Designing a minibinder against Thermonema TsaC

The binder covers a mixed surface on the tRNA A37 threonylcarbamoyladenosine synthetase subunit TsaC/SUA5/YrdC from Thermonema. One part is a helix bearing acidic and hydrophobic side chains, followed by a polar loop. The other is a stretch of strand and loop near the end of the chain.

Target sequence: MIEIVKKLKAANLCLFPSSLGWWLIADSWKKEGIERLKEIKHTLTQKEWVLHIESIGLLSQYVAEVPDIAWDWMEMNQRPLWMKFEQYHCLPEGVEGNDFWISLSKEENWRKLLNRIGHPVIGILLGDTYVLDDTWDAYLPAMTLPKQRHRPDKVHLLNNGTIQSLEKGS

Starting binder, 69 residues: MRREEYRELVRRFQEFMDRIEEKLREALERGDEDEVYRSEFFYRLIRRRFIRGNFSSDQLDSLVEYYDN

In silico complex, binder last:
Amino acid sequence: MIEIVKKLKAANLCLFPSSLGWWLIADSWKKEGIERLKEIKHTLTQKEWVLHIESIGLLSQYVAEVPDIAWDWMEMNQRPLWMKFEQYHCLPEGVEGNDFWISLSKEENWRKLLNRIGHPVIGILLGDTYVLDDTWDAYLPAMTLPKQRHRPDKVHLLNNGTIQSLEKGS
Amino acid sequence: MRREEYRELVRRFQEFMDRIEEKLREALERGDEDEVYRSEFFYRLIRRRFIRGNFSSDQLDSLVEYYDN
Repeated sequence: MIEIVKKLKAANLCLFPSSLGWWLIADSWKKEGIERLKEIKHTLTQKEWVLHIESIGLLSQYVAEVPDIAWDWMEMNQRPLWMKFEQYHCLPEGVEGNDFWISLSKEENWRKLLNRIGHPVIGILLGDTYVLDDTWDAYLPAMTLPKQRHRPDKVHLLNNGTIQSLEKGS
Repeated sequence: MRREEYRELVRRFQEFMDRIEEKLREALERGDEDEVYRSEFFYRLIRRRFIRGNFSSDQLDSLVEYYDN
């Protein structure tokens, strides 16, 4: 864990496992890392960014108007959940807003990572397998994927708390 | 909120809760663990918001649409 935090804080990319599969992640405070992640994202079919937060209170830092149902939904949810909002503010430098999701981390290893780094990380989901590209220069930790797999619920909420779109997970 | 509007919201809330319970029973019978989780989650979410008075007709409509699609 300590080495991953050092790499991220030095604006390097890291691979990190979750119940959804492998992630390629960058420190949300490191523009250089985010720009490298964005270049890689454009070479992949996935268009979505996910900001991983440790504390639900951080929603107010990134979402201009948090609908009340979002607090209940994120607090009560026990499976992976990505939430998109109508208006963001103070997005990490270099992040494109159209495909930007926020996820409250509940997996132990993710919570430890976020706690030690002290602020959110941003990532793209690669899946169960990945092809390591030398140009990524990404740090690979000595970790393995969890046995259980999930697909995330994806919820896009409007300011008034109604659902613009929802994709069911598993 | 007018008394008549509140009574209609309560009626729609109860109807939706009954629908969720029916889906839950069906999911349990067929062993659909994902639908069991989802139905139990939405049951708790909707009840919590209704009890707290933080539930509108528009929010109910959008949640019902999710359940129908």

The binder's second helix lies along the target's Asp68 to Arg79, while its third meets Asn160 to Leu166. Each trial mutates the parent, meaning the best design so far, and is compared with it. However plausible they seem, all structures and binding effects here are computed, not measured.

1. Arginine in place of the binder's Tyr66 is predicted to be severely damaging. In the parent, this third-helix ring rests against the target's Leu166, whereas the variant yields no reliable model of the complex. A flexible, charged side chain is probably a poor substitute beside leucine.

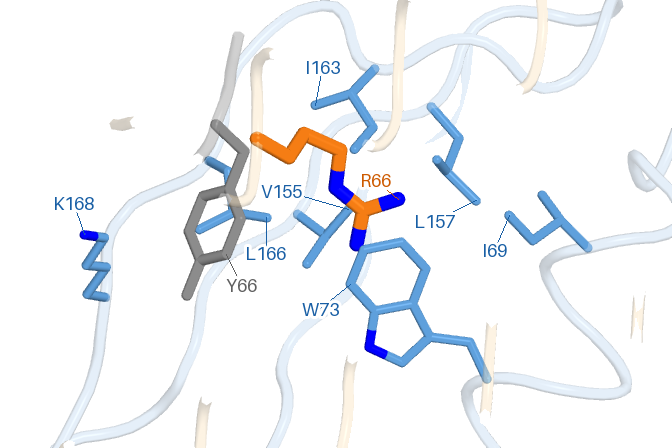
Arginine in place of Tyr66, overlaid on the parent's pose near Ile163 and Leu166, with the old side chain gray, the new one orange and target residues blue. In every panel, a dashed line is a polar contact in that particular model; the text goes by what most predictions agree on, which may be fewer bonds.

2. With phenylalanine in place of Tyr37, in the second helix, predicted binding is reduced. The tyrosine hydrogen-bonds to the target's Asn77 and the backbone of Gln78 and Arg79, and leans on the latter residues. Phenylalanine keeps only the packing against Arg79, and the binder's Ser62 also loses its packing against Ile163. The hydroxyl appears to anchor the ring to this polar loop.

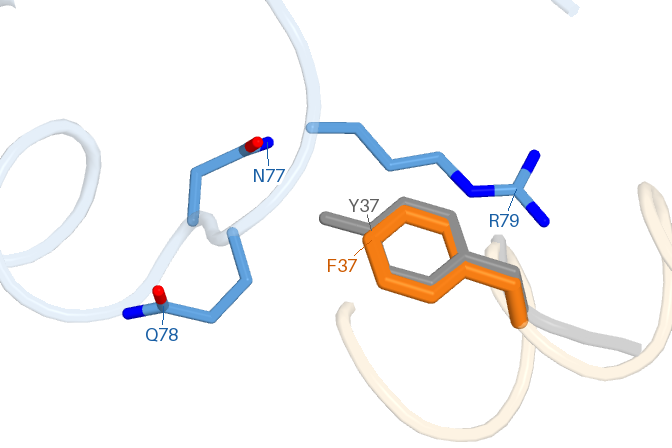
Phenylalanine in place of Tyr37, beside the target's Asn77, Gln78 and Arg79.

3. A variant with lysine in place of Arg49, histidine in place of Asp58 and glutamate in place of Gln59 is predicted to bind more weakly. Lys49 still touches the target's Ile69, but its salt bridge moves from Asp72 to Asp68. In the third helix, His58 gains a hydrogen bond to the backbone of Asn160 while position 59 loses one. The binder's Tyr37 and Ser62 also give up some packing, although Leu63 reaches Ile69. No single mutation can be blamed.

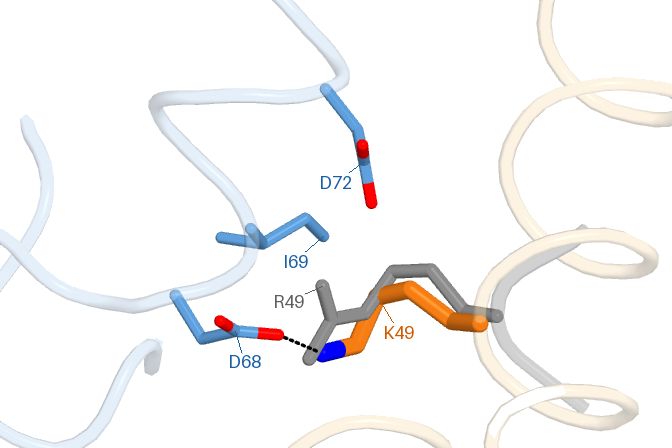
Lysine in place of Arg49, with the target's Asp68, Ile69 and Asp72.

4. Lysine in place of Leu45 greatly reduces predicted binding. The leucine projects from the second helix onto the target's Asp72, Trp73 and Met76, and with lysine no dependable complex emerges. Despite the nearby aspartate, the likely problem is the cost of burying a charge against tryptophan and methionine.

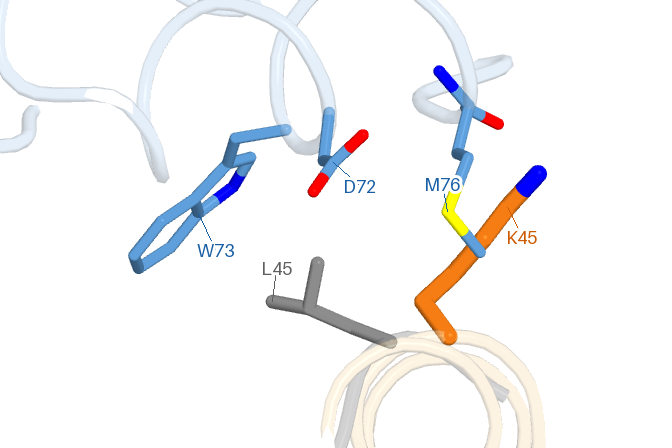
Lysine in place of Leu45, superimposed on the parent's pose by the target's Asp72, Trp73 and Met76.

5. Lysine in place of Leu63 is predicted to be strongly deleterious. The parent's third helix sets this leucine against the target's Ile163, but the variant cannot be placed on the target with confidence. This contact, too, seems to need a nonpolar side chain.

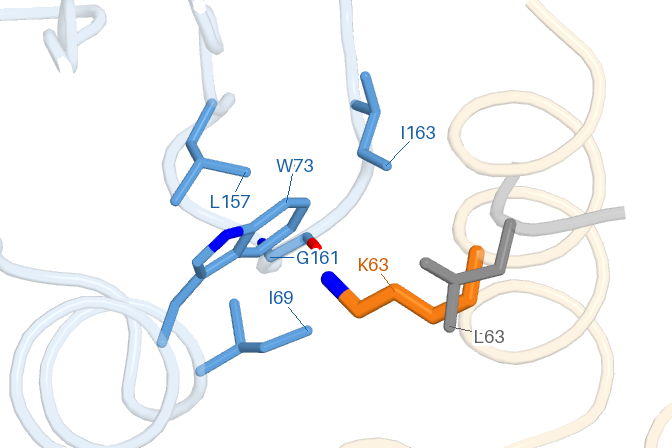
Lysine in place of Leu63, overlaid on the parent's pose near the target's Ile69, Trp73 and Ile163.

6. Combining glutamate in place of Phe41, alanine in place of Asp58 and serine in place of Leu63 gives a design predicted to bind far more weakly. Phe41 covers the target's Trp73, Met76 and Asn77, Leu63 meets Ile163, and Asp58 only grazes Thr162. The variant has no trustworthy bound structure. Removing hydrophobic surface from both interface helices is a plausible cause, though the mutations are not separated.

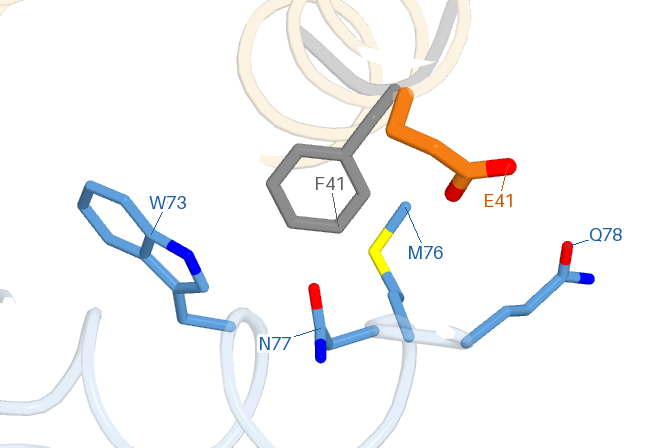
Glutamate in place of Phe41, laid onto the parent's pose beside the target's Trp73, Met76 and Asn77.

7. Proline in place of Asp58 is predicted to be advantageous. Either residue merely brushes the target's Thr162, and the binder's Tyr37 loses its hydrogen bond to Asn77, so the contacts do not explain the gain. Proline can suit the first turn of a helix and may steady the start of the third. This variant becomes the parent.

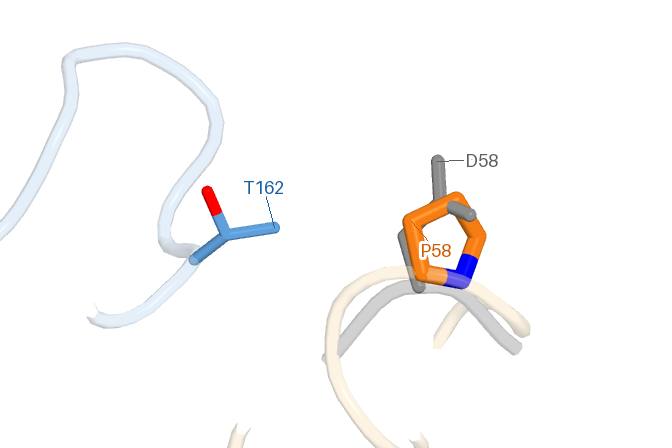
Proline in place of Asp58, near the target's Thr162.

8. On the new parent, arginine in place of Tyr66 sharply reduces predicted binding. The tyrosine now lies along the target's Ile163 through Leu166 and hydrogen-bonds to the backbone of Gln164. Arginine leaves no credible docked model, perhaps because it cannot reproduce that pairing of a broad ring with a polar tip.

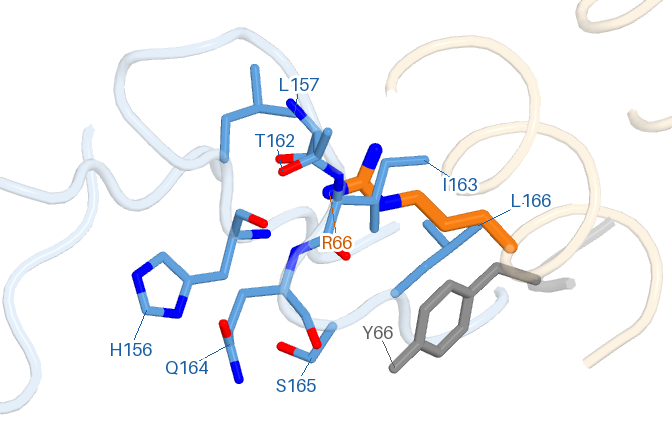
Arginine in place of Tyr66, overlaid on the parent's pose along the target's Ile163 to Leu166.

9. With leucine in place of Phe41, glutamine in place of Arg49 and glutamine in place of the binder's terminal Asn69, predicted binding is improved. Leu41 retains only Met76 of the ring's target partners. Gln49 exchanges the salt bridge with Asp72 for hydrogen bonds to Asp72 and the backbone of Ile69. The binder's last residue loses a backbone hydrogen bond to Lys168. Elsewhere, its Arg38 bonds to the backbone of Gly169, Phe42 reaches Leu166 and Leu45 reaches Ile69, while Leu63 leaves Trp73. The interface may be settling differently, but credit belongs to the set, and all three mutations are carried forward.

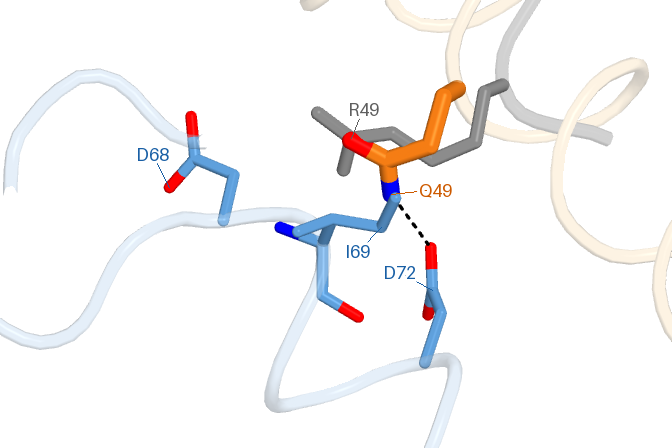
Glutamine in place of Arg49, with the target's Asp68, Ile69 and Asp72.

10. Isoleucine in place of Leu45 is predicted to be deleterious. Leucine spans the target's Ile69, Asp72, Trp73 and Met76, whereas its isomer holds only Ile69 and Trp73. A new contact between the binder's Gln49 and Asp68 does not compensate. Shape evidently matters as well as hydrophobicity, since branching closer to the backbone appears to leave part of the patch uncovered.

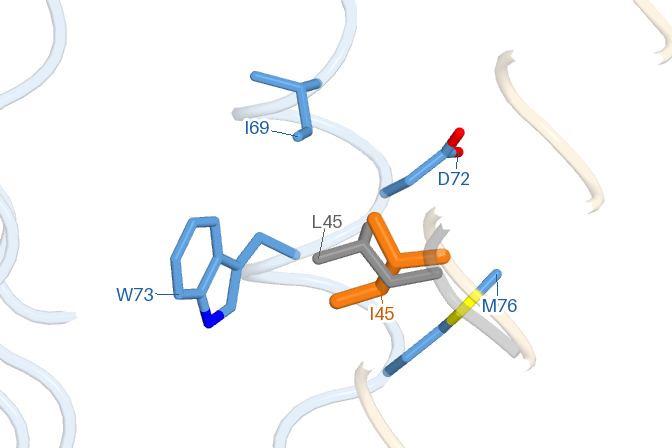
Isoleucine in place of Leu45, among the target's Ile69, Asp72, Trp73 and Met76.

11. Arginine in place of Gln49, methionine in place of Gln59 and arginine in place of Tyr66 are together predicted to be highly damaging. In the parent, Gln49 bonds to the target's Ile69 and Asp72, Gln59 to the backbone of Gly161, and Tyr66 to that of Gln164. The variant's placement is too uncertain to assign contacts. Arg66 alone could account for this, given trials 1 and 8, so little is learned about the other mutations.

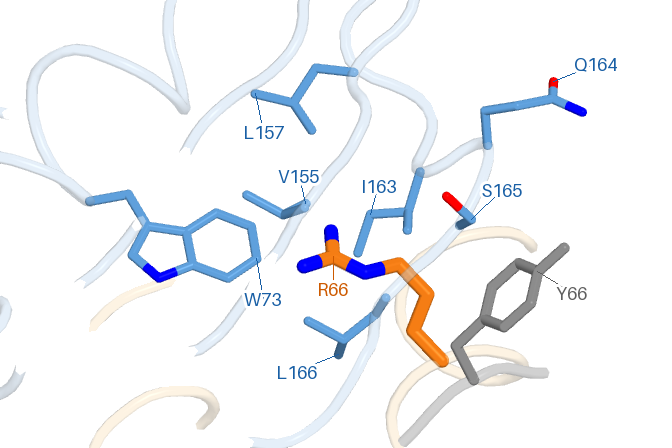
Arginine in place of Tyr66, superimposed on the parent's pose near the target's Ile163, Gln164 and Leu166.

12. With lysine in place of Arg52, the binder is predicted to bind more tightly. The arginine, late in the second helix, forms a salt bridge with the target's Asp72, while lysine pairs with both Asp68 and Asp72. The binder's Gln49 and Asn54 also gain hydrogen bonds to Asp68, although Gln59 slips off Thr162. The compact charged tip may fit better between the aspartates. Lys52 joins the parent.

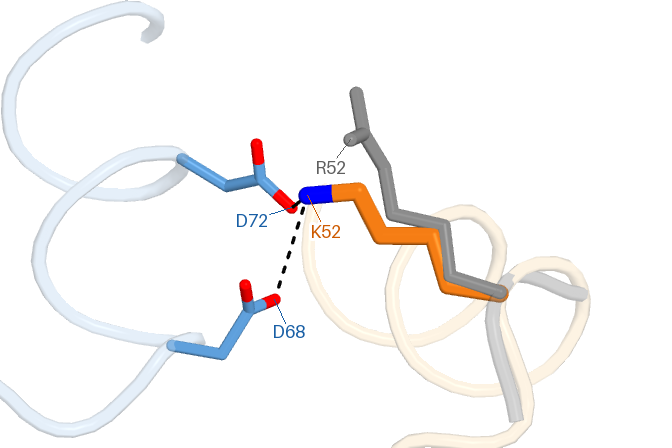
Lysine in place of Arg52, with the target's Asp68 and Asp72.

13. Arginine in place of Tyr66 is predicted to weaken this parent's binding drastically. Tyrosine still lines the target's Ile163 to Leu166 and bonds to the Gln164 backbone, and arginine again gives no convincing complex. Better pairing at the acidic patch apparently cannot make up for losing the ring.

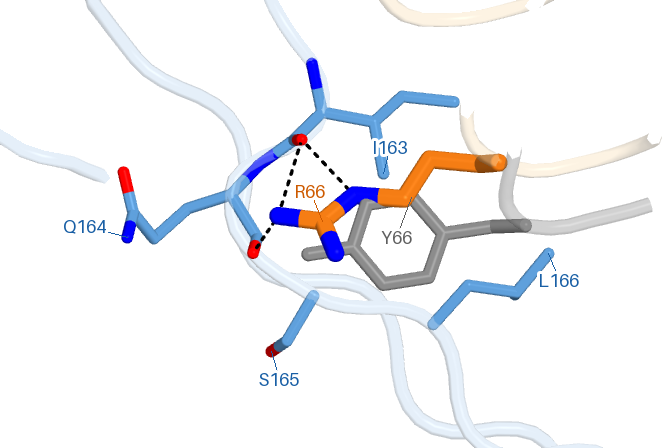
Arginine in place of Tyr66, beside the target's Ile163, Gln164, Ser165 and Leu166.

14. Methionine in place of Asn54, leucine in place of Phe55 and isoleucine in place of Gln59 are jointly predicted to be beneficial. Met54, in the loop between the interface helices, stays against the target's Asp68 but gives up the hydrogen bond. Position 55 makes no lasting target contact before or after, and Ile59 touches Gly161 as glutamine does. The binder's Arg44 now meets Met76, and Leu63 meets Ile69. Closer nonpolar packing may underlie the gain, though no mutation is tested alone. All three pass into the parent.

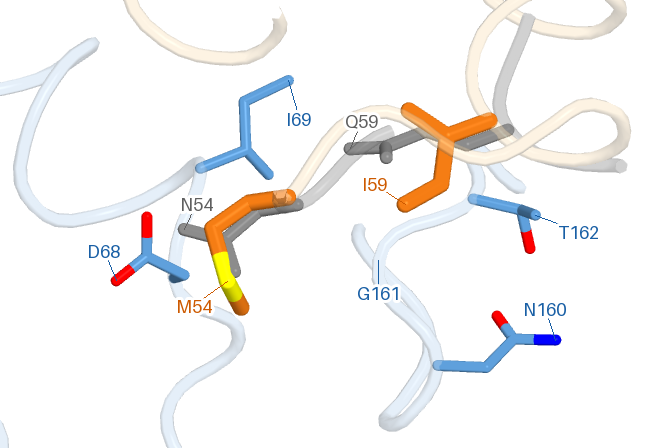
Isoleucine in place of Gln59 and methionine in place of Asn54, with the target's Asp68, Ile69 and Asn160 to Thr162.

15. Glycine in place of Arg47 leaves predicted binding essentially unchanged. Neither residue makes a persistent contact with the target, which probably explains why this second-helix position accepts the loss of its side chain. The parent keeps arginine.

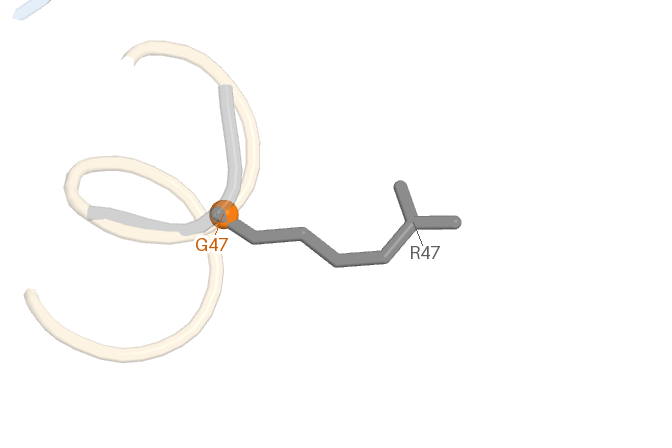
Glycine in place of Arg47, with no target residue close enough to be drawn.

16. With isoleucine in place of Phe42, leucine in place of Ser57 and arginine in place of Tyr66, predicted binding is greatly reduced. In the parent, Phe42 rests on the target's Trp73, Ser57 has no regular partner, and Tyr66 holds the strand around Gln164. No reliable complex is obtained for the variant. Arg66 is again a sufficient explanation, leaving the effects of Ile42 and Leu57 unknown.

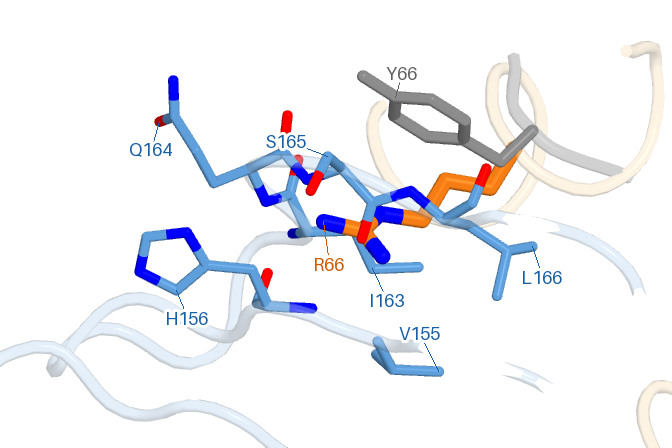
Arginine in place of Tyr66, laid onto the parent's pose along the target's Ile163 to Leu166.

The best design overall comes from trial 14. It carries Leu41, Gln49, Lys52, Met54, Leu55, Pro58, Ile59 and Gln69, has a confidently modelled interface, and is predicted to bind far more tightly than the starting binder.

Final sequence: MRREEYRELVRRFQEFMDRIEEKLREALERGDEDEVYRSELFYRLIRRQFIKGMLSSPILDSLVEYYDQ

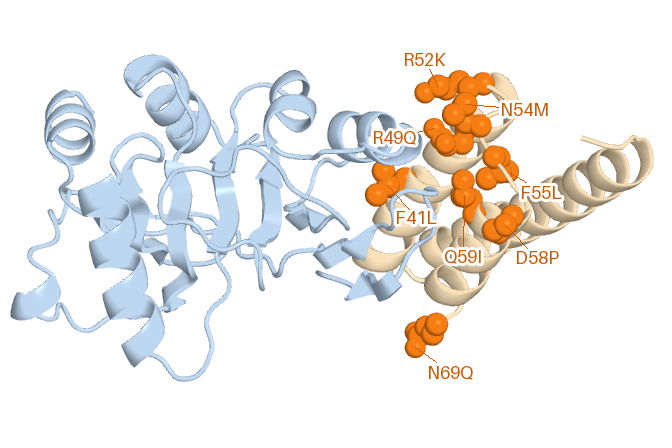
The final complex, with the target pale blue, the binder pale orange and the side chains that differ from the start as orange spheres.

The predictions favor a nonpolar core, with binder Leu45 spread over the target's Ile69, Trp73 and Met76, and Leu63 against Ile69 and Ile163. The binder's Leu41 and Phe42 flank this core, although neither is tested alone. Tyrosine is favored on both sides, at position 37 to bond with the backbone of Gln78 and Arg79, and at 66 to cover Ile163 to Leu166 and bond with Gln164's backbone.

The target's Asp68 and Asp72 are best met by lysine at binder position 52, supported in the final model by polar Gln49 and basic Arg48. Away from the core, proline is favored at 58, and 47 appears permissive. The changes the predictions argue against are lysine at 45 or 63, isoleucine at 45, arginine at 66 and loss of the hydroxyl at 37.